# Review of minibinder variants against a Bacteroides ECF-type sigma factor

The target was an RNA polymerase ECF-type sigma factor from Bacteroides.

Target sequence: MTAINFNSIYTTYYRRAFLFTLSYVHNDLVAEDIVSEAIIYLWELSKKQEIPSIEAVLITYIRSKSLNYLKHLQVQENVYQNLTDKGQRELEIRISTLEACDPKEVMSEELRSKVKTLLAGMPEKTRIAFISDRLDGKSHKEIAEELGISVKGVEYHISKAVKLLRDNLKEYAPFLIFFI

Starting minibinder sequence: SPKAEAEILANKVIAFGKHLLARSDRLSEADVEEVAEQLLKLMAVKQRLMNNEVAGAKEEVEEILAILIKTARGSPGLDQAEVEDFLRKKVFN

Predicted complex (target, then binder):
């Protein structure tokens, strides 16, 4: 059984996992810790068994750790009365939304097919800018040089791609961060 | 307090471990495994501290730090000046 290379997992998934985690925990340092732990967990698991869906393992782990953090935060903030009624409701919404997240849905063949079709239908520069930014991890300056356009033009193309994906995949909204 | 001291040290040592893993392309597979194992132990210590299980936590974090330092210093692919600078500025400050 061949283990997955750690650096490959890290470079492929860190940014997407971080953005997903941050959208719930609203704390950069907490998100970094949860994602680092998730990647290490995935890597250790890959030594023991085949992993049919890396994304499902990551989301399952991140959901569990994020919920633990948020529930602990909720108890702590209630004890010290640090949250307004609005703040308490917002925290409750984040917890309930994350509890409703089904990791099995994130990597459905239906979702993958829809993303692939939408990417194929994008104008070429828009598709390249999005893929280069989100999947290849290139800076906007690098993309601008490659496409022969301004950095602002790159940001426009990425924003357009994100909007198109979000508008056409509304039913998958909790999971889109792993693609965008 | 003892809890707060252990938490502060744990966070500093976690930052060092993450610094090393960000350079995993410069580490042997054995060294990556050692650093990853120690980070998992650190995160377990943080979980215990969150649950107010403080006994022995600082000592465990110190043992982990010693292992990470030994690993980093023994890794020829790492920039040793950068490693020592990180330790001085972020861990032993």
């Amino acid at each position: 059984m061949t283990a997955i290379n750690f650096n490959s997992i890290y470079t492929t998934y860190y940014r997407r996992a971080f953005l997903f985690t941050l959208s719930y925990v609203h704390n950069d340092l907490v998100a970094e810790d949860i994602v680092s732990e998730a990647i290490i967990y995935l890597w250790e698991l890959s030594k023991k068994q085949e992993i049919p869906s890396i994304e499902a393992v990551l989301i399952t782990y991140i959901r569990s750790k994020s919920l633990n953090y948020l529930k602990h935060l909720q108890v702590q903030e209630n004890v010290y009365q640090n949250l307004t009624d609005k703040g308490q409701r917002e925290l409750e919404i984040r917890i309930s939304t994350l509890e409703a997240c089904d990791p099995k849905e994130v990597m459905s063949e239906e979702l993958r097919s829809k993303v692939k079709t939408l990417l194929a239908g994008m104008p070429e520069k828009t598709r390249i800018a999005f893929i280069s930014d989100r999947l290849d991890g290139k800076s906007h300056k690098e993309i601008a040089e490659e496409l022969g356009i301004s950095v602002k033009g790159v940001e426009y193309h990425i924003s357009k791609a994100v909007k198109l994906l979000r508008d056409n995949l509304k039913e998958y909204a909790p999971f889109l961060i792993f693609f965008i | 307090s003892p809890k707060a001291e252990a938490e502060i040290l744990a966070n500093k040592v976690i930052a060092f471990g993450k610094h090393l893993l960000a350079r995993s392309d410069r580490l042997s597979e054995a060294d990556v495994e050692e650093v990853a194992e120690q980070l998992l132990k650190l995160m377990a210590v943080k979980q215990r501290l969150m649950n107010n299980e403080v006994a022995g936590a600082k000592e465990e974090v110190e043992e982990i730090l010693a292992i990470l330092i030994k690993t980093a210093r023994g890794s020829p692919g790492l920039d040793q000046a950068e490693v020592e600078d990180f330790l001085r500025k972020k861990v032993f400050n």

All structures and binding outcomes here were computed, and none has been measured.

## Variant 1: M43P

The predicted binding outlook for M43P was negative relative to the starting design. Binder M43, in helix 2, had rested against target D33 and E37, and with proline the binder could not be placed reliably. Proline lacks the backbone NH that a helix needs, so it may have distorted helix 2 as well as removing that packing. The starting design remained the current lead.

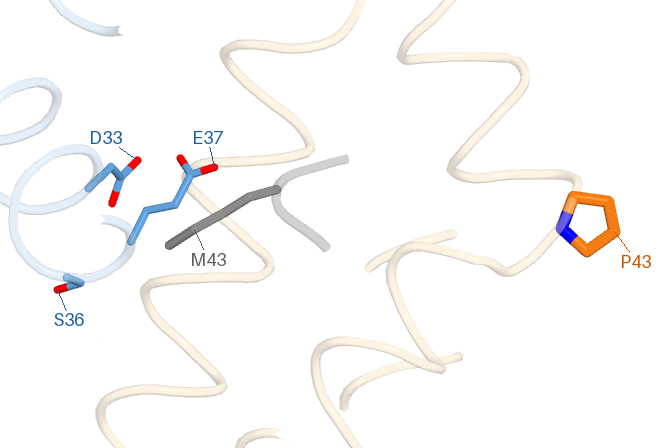
M43P is overlaid on the earlier design's pose, with the old side chain in gray, the new one in orange and target D33, S36 and E37 in blue. Here and below, any dashes link polar atoms that lie close in one sampled model; a bond that most other predictions lack is treated as absent in the text.

## Variant 2: E29I

Modelling E29I suggested poorer binding to the target. Binder E29, in helix 2, had no consistent target contact, yet replacing it with isoleucine left the binding mode uncertain. The contacts did not explain the loss, and the edit was dropped.

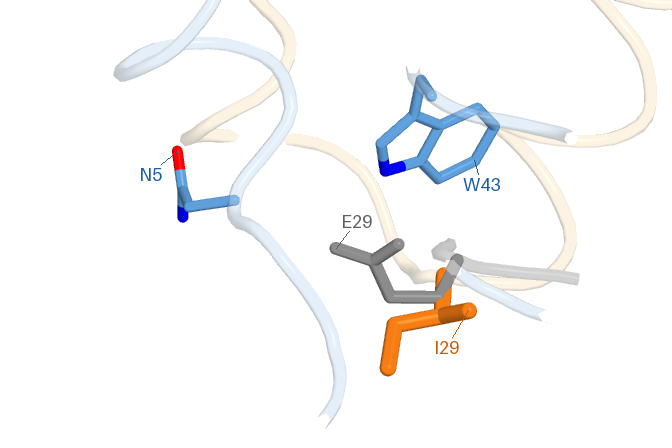
E29I is shown with target N5 and W43.

## Variant 3: M43H

M43H was predicted to weaken affinity for the target. Where the binder's methionine had lain against target D33 and E37, histidine gave no dependable model of the complex. A rigid, polar ring may fit this surface less readily than a flexible chain. M43 stayed.

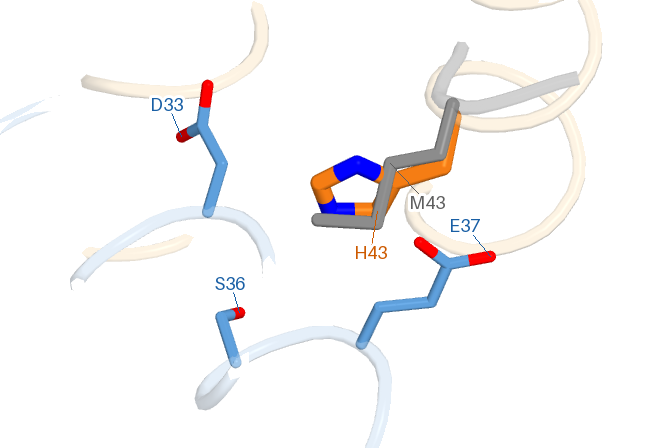
M43H is shown with target D33, S36 and E37.

## Variant 4: L40K

Predicted affinity for the target improved after L40K. Binder L40, in helix 2, had contacted target I40. Lysine kept that contact and also reached target E44, packing against it and forming a salt bridge. It probably suited this boundary between nonpolar and acidic surface because it has both a hydrocarbon stem and a positive tip. Binder E37 now sat near the like charge of target E44, apparently a tolerable cost. This variant became the current lead.

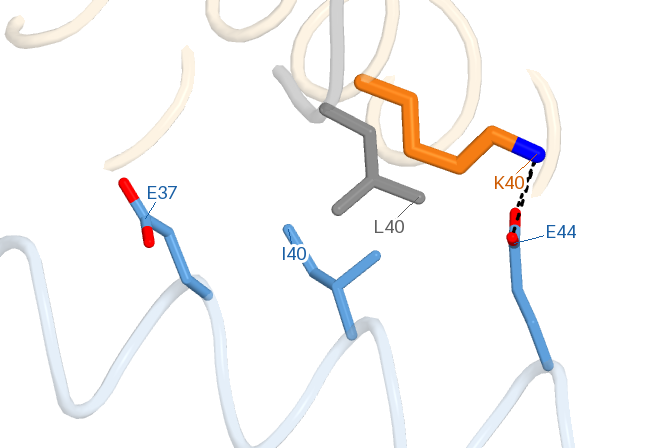
L40K is shown with target E37, I40 and E44.

## Variant 5: A22M

For A22M, the computed binding outlook was negative. Binder A22, in helix 1, had only grazed target Y10. Methionine packed against that ring, but binder L21 lost its contact with target I40, and binder S24 lost its contact with target F6. The larger side chain may have nudged helix 1 out of place, costing more than it added. The edit was not kept.

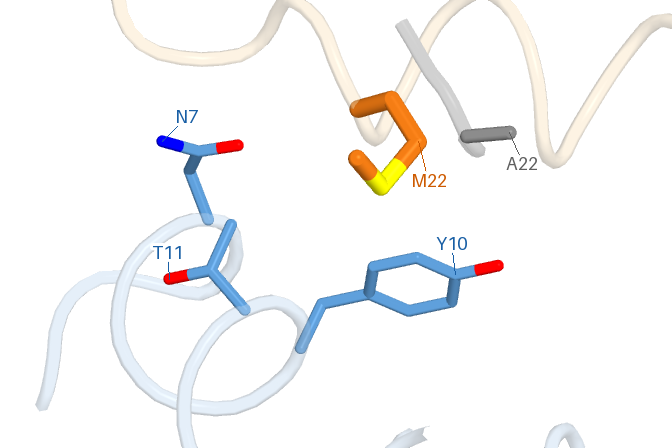
A22M is shown with target N7, Y10 and T11.

## Variant 6: M43R

Modelling M43R pointed to poorer binding. In the current lead, binder M43 lay against target E37, and arginine did the same without forming a salt bridge. An acidic neighbor was thus no guarantee of a charge pair, and the arginine may have given up contact with water for little return. The current lead was unchanged.

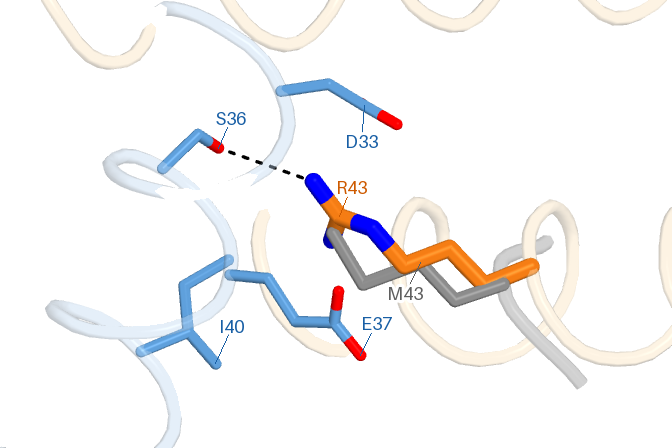
M43R is shown with target D33, S36, E37 and I40.

## Variant 7: L68F

L68F was predicted to leave affinity about as it was. Neither leucine nor phenylalanine at this site in binder helix 3 made a lasting contact with the target, which probably explained the indifference. The edit was not carried forward.

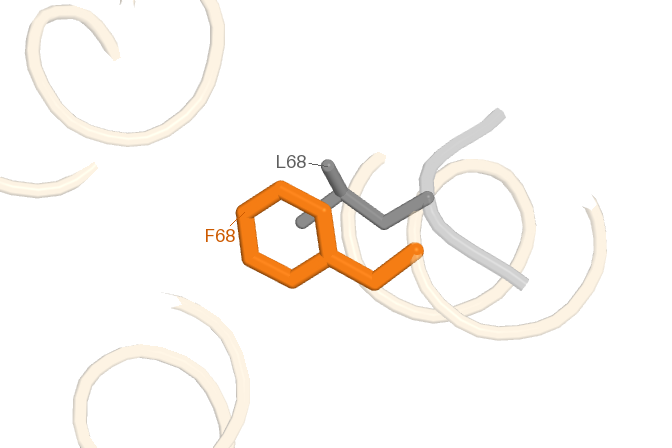
L68F is shown with no target residue close enough to be drawn.

## Variant 8: E33L

Computed affinity after E33L was greatly reduced. Binder E33, in helix 2, had leaned on target W43 and formed a salt bridge with target K47. With leucine, no reliable bound arrangement emerged. Leucine cannot pair with a lysine, so loss of the charge was a plausible cause. E33 was retained.

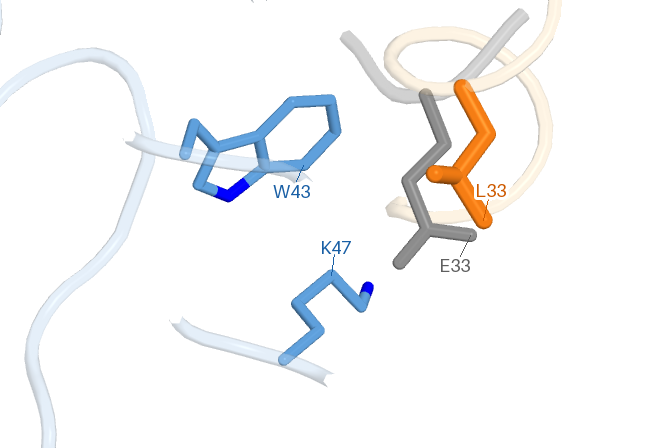
E33L is shown with target W43 and K47.

## Variant 9: D25T

The predicted outlook for binding with D25T was strongly negative. Binder D25, in helix 1, had only brushed target N7, yet threonine left the binder's placement in doubt. So light a contact did not account for so large a loss, although threonine's branching might have disturbed the local backbone. The edit was set aside.

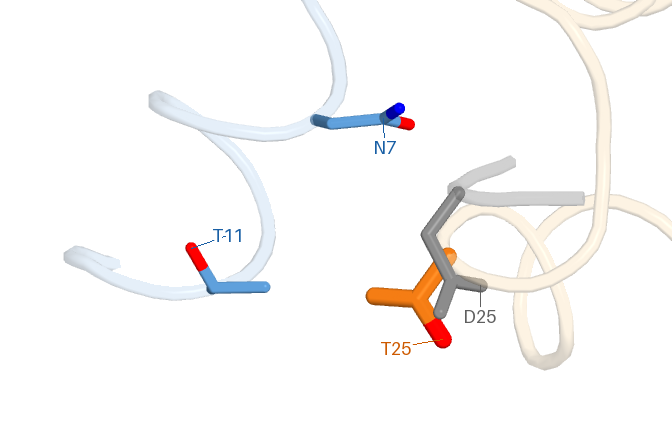
D25T is shown with target N7 and T11.

## Variant 10: E33F

Modelling E33F suggested weaker binding. Phenylalanine preserved the binder's contact with target W43 but gave up the salt bridge to target K47, while binder K18 gained packing against target E32. Both nonpolar replacements for binder E33 had fallen short, implying that its charge mattered beyond simply covering the tryptophan. The current lead stood.

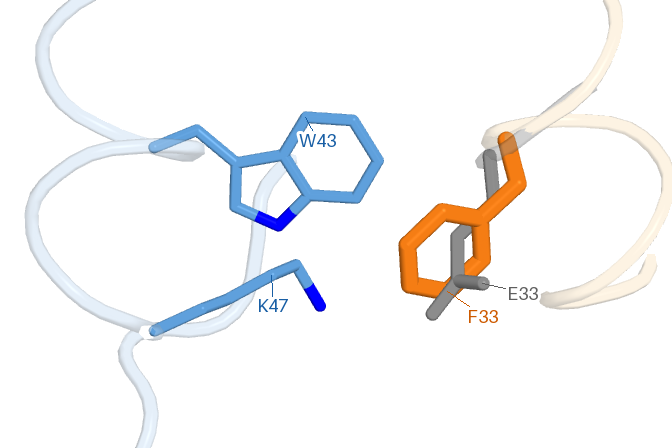
E33F is shown with target W43 and K47.

## Variant 11: K46Y

K46Y was predicted to weaken affinity sharply. Binder K46, in helix 2, made only marginal contact with target D33 in the current lead, though the two had formed a salt bridge in the starting design. Tyrosine yielded no trustworthy complex. Losing a positive charge near acidic surface may have contributed, but the slight contact left the size of the drop unexplained. K46 stayed.

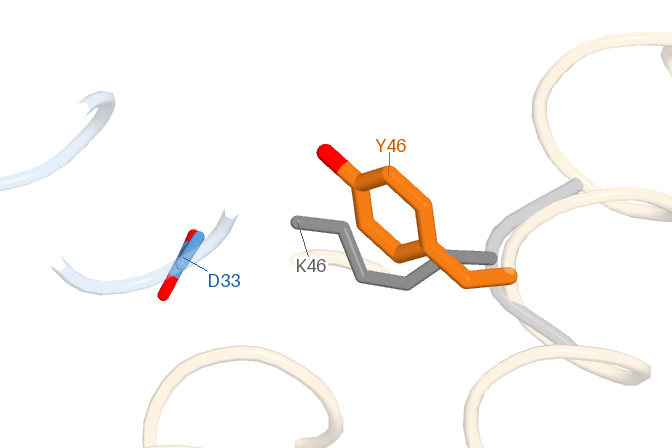
K46Y is overlaid on the earlier design's pose, with target D33.

## Variant 12: M43N

Expected affinity for the target was reduced after M43N. Like the binder's methionine, asparagine packed against target E37, and it added a hydrogen bond to that residue. The bond apparently did not make up for losing methionine's longer, nonpolar chain, perhaps because water can satisfy the same polar groups. The edit was dropped.

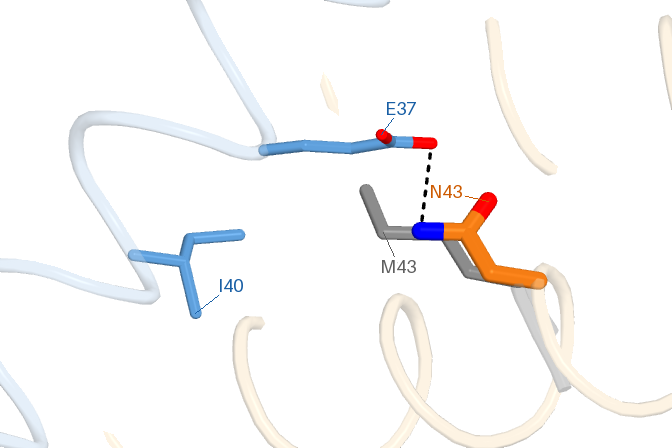
M43N is shown with target E37 and I40.

## Variant 13: K18L

The computed binding outlook for K18L was strongly negative. Binder K18, in helix 1, had formed salt bridges with target E32 and D33 and lain against target S36. The leucine variant could not be positioned with confidence. It probably left these adjacent acidic residues without the positive partner they favored. K18 was retained.

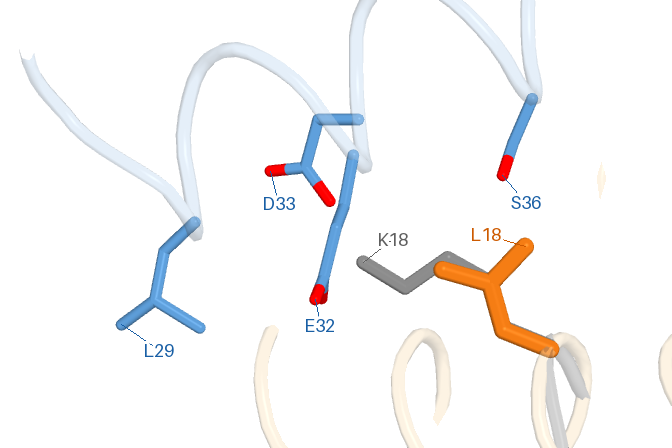
K18L is overlaid on the earlier design's pose, with target L29, E32, D33 and S36.

## Variant 14: K40R

Modelling K40R indicated poorer binding. Arginine kept the salt bridge and packing that binder K40 had made with target E44, but lost the contact with target I40. Elsewhere, binder M43 gained a contact with target S36. Charge alone seemed insufficient at binder position 40: leucine had reached the nonpolar partner, arginine the acidic one, and only lysine both. Lysine stayed.

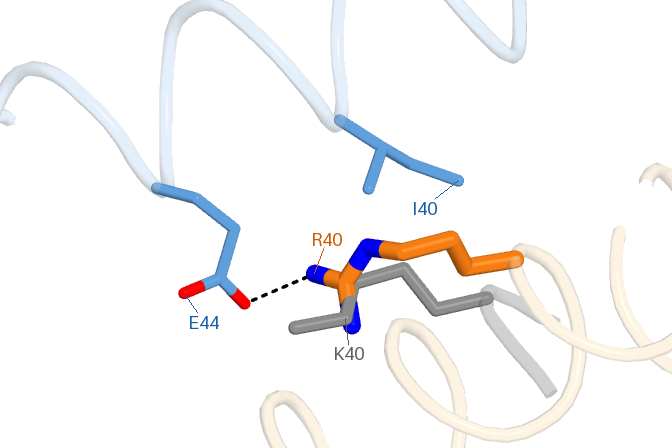
K40R is shown with target I40 and E44.

## Variant 15: L39Y

L39Y was predicted to improve affinity greatly. Binder L39, in helix 2, had touched only target I40. Tyrosine spread across target S36, E37 and I40 and formed a hydrogen bond to the backbone of target D33. Binder K18 also gained packing against target E32. The benefit plausibly came from a broad ring covering more of the target helix while its hydroxyl found a polar partner. This variant, carrying L39Y+L40K, became the current lead.

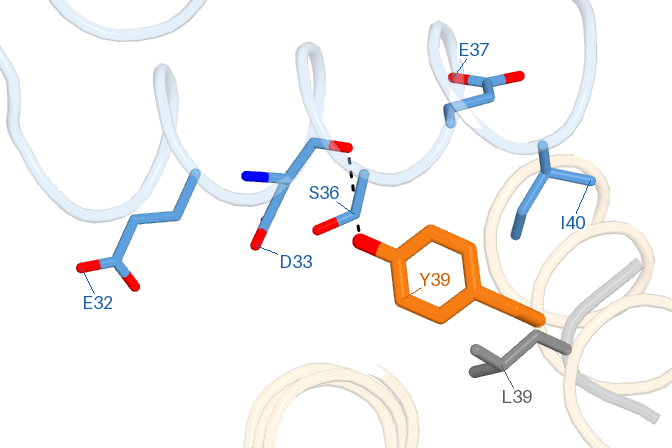
L39Y is shown with target E32, D33, S36, E37 and I40.

## Variant 16: A22D

Predicted affinity after A22D fell steeply. In the current lead, binder A22 sat against target Y10. Aspartate replaced that packing with a hydrogen bond, but binder L21 lost contact with target I40, and binder Y39 lost both its bond to the target D33 backbone and its contact with target E37. As with methionine, a larger residue here seemed to unsettle contacts elsewhere. A22 was kept.

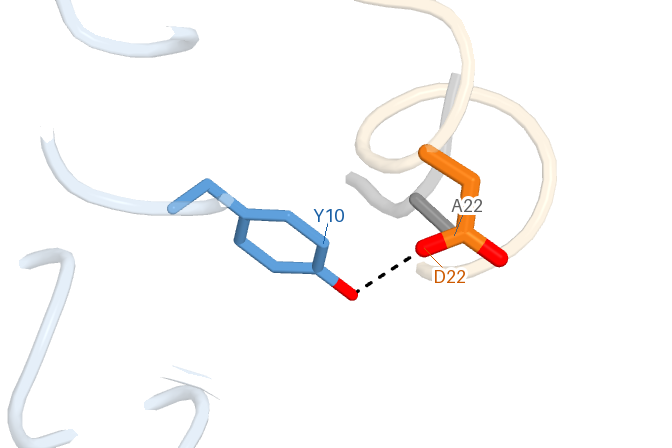
A22D is shown with target Y10.

## Variant 17: L21I

The modelled binding outlook for L21I was roughly neutral. Binder L21, in helix 1, had contacted target F6 and I40, whereas isoleucine contacted target F6 and Y10. One hydrophobic contact appeared to stand in for another. The current lead kept its leucine.

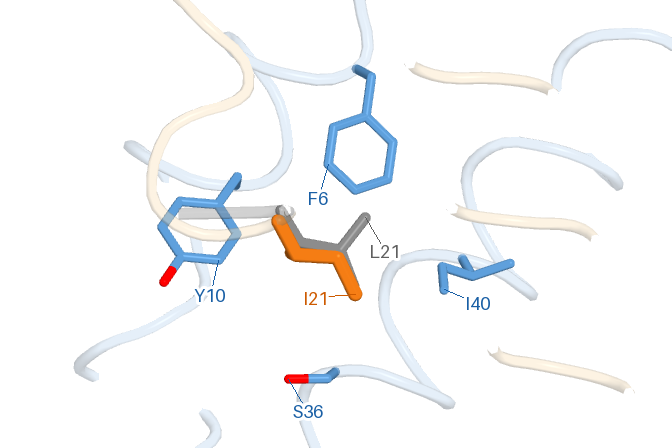
L21I is shown with target F6, Y10, S36 and I40.

## Variant 18: Q47E

Modelling Q47E suggested essentially unchanged binding. Binder Q47, in helix 2, had formed a hydrogen bond with target N68, while glutamate only skimmed target K65 and N68. That bond probably contributed little, or a weak attraction to the lysine offset its loss. The edit was not adopted.

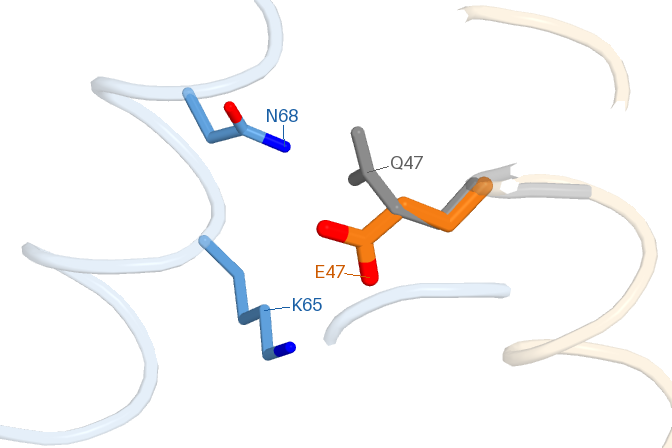
Q47E is shown with target K65 and N68.

## L39Y+L40K and what the target favors

The best design overall carried L39Y+L40K. It was predicted to bind far better than the starting design, and its interface was modelled with confidence.

Final minibinder sequence: SPKAEAEILANKVIAFGKHLLARSDRLSEADVEEVAEQYKKLMAVKQRLMNNEVAGAKEEVEEILAILIKTARGSPGLDQAEVEDFLRKKVFN

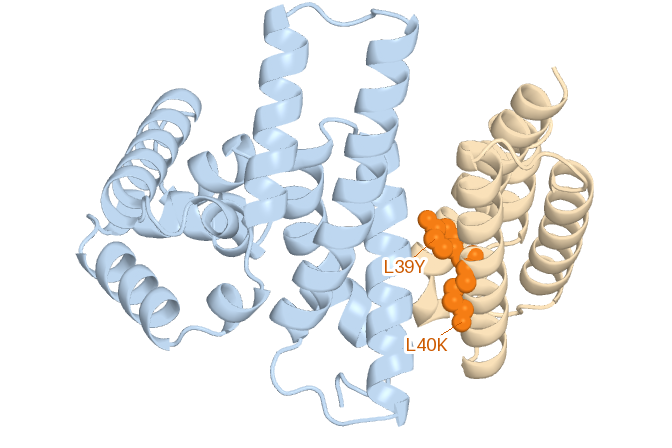
The whole complex is shown with the target in pale blue, the binder in pale orange and the L39Y+L40K side chains as orange spheres.

The predictions favored a nonpolar center in which binder L21, V32 and A36 covered target F6, I40 and W43. Isoleucine served about as well at binder position 21, while V32 and A36 were never varied. Beside that center, the preferred binder residues did two jobs each: tyrosine at 39 combined broad packing with a hydrogen bond to the target backbone, and lysine at 40 spanned target I40 and E44.

Around them, the models favored complementary charges. Binder K18 faced target E32 and D33, binder K46 faced target D33, and binder E33 paired with target K47. They also preferred a small alanine at binder position 22, aspartate over threonine at 25, and flexible methionine at 43 over proline, histidine, arginine or asparagine. Binder S24, against target F6 and N7, and binder M50, against target H72, went untested. Binder positions 47 and 68 each tolerated the one edit tried.

The predictions argued against replacing the paired charges with uncharged side chains, putting proline within helix 2 or enlarging binder position 22. A new hydrogen bond or local contact did not raise predicted affinity reliably, especially when existing packing was lost. Nor was a residue with little target contact necessarily free to change, as the computed losses at binder D25 and E29 showed.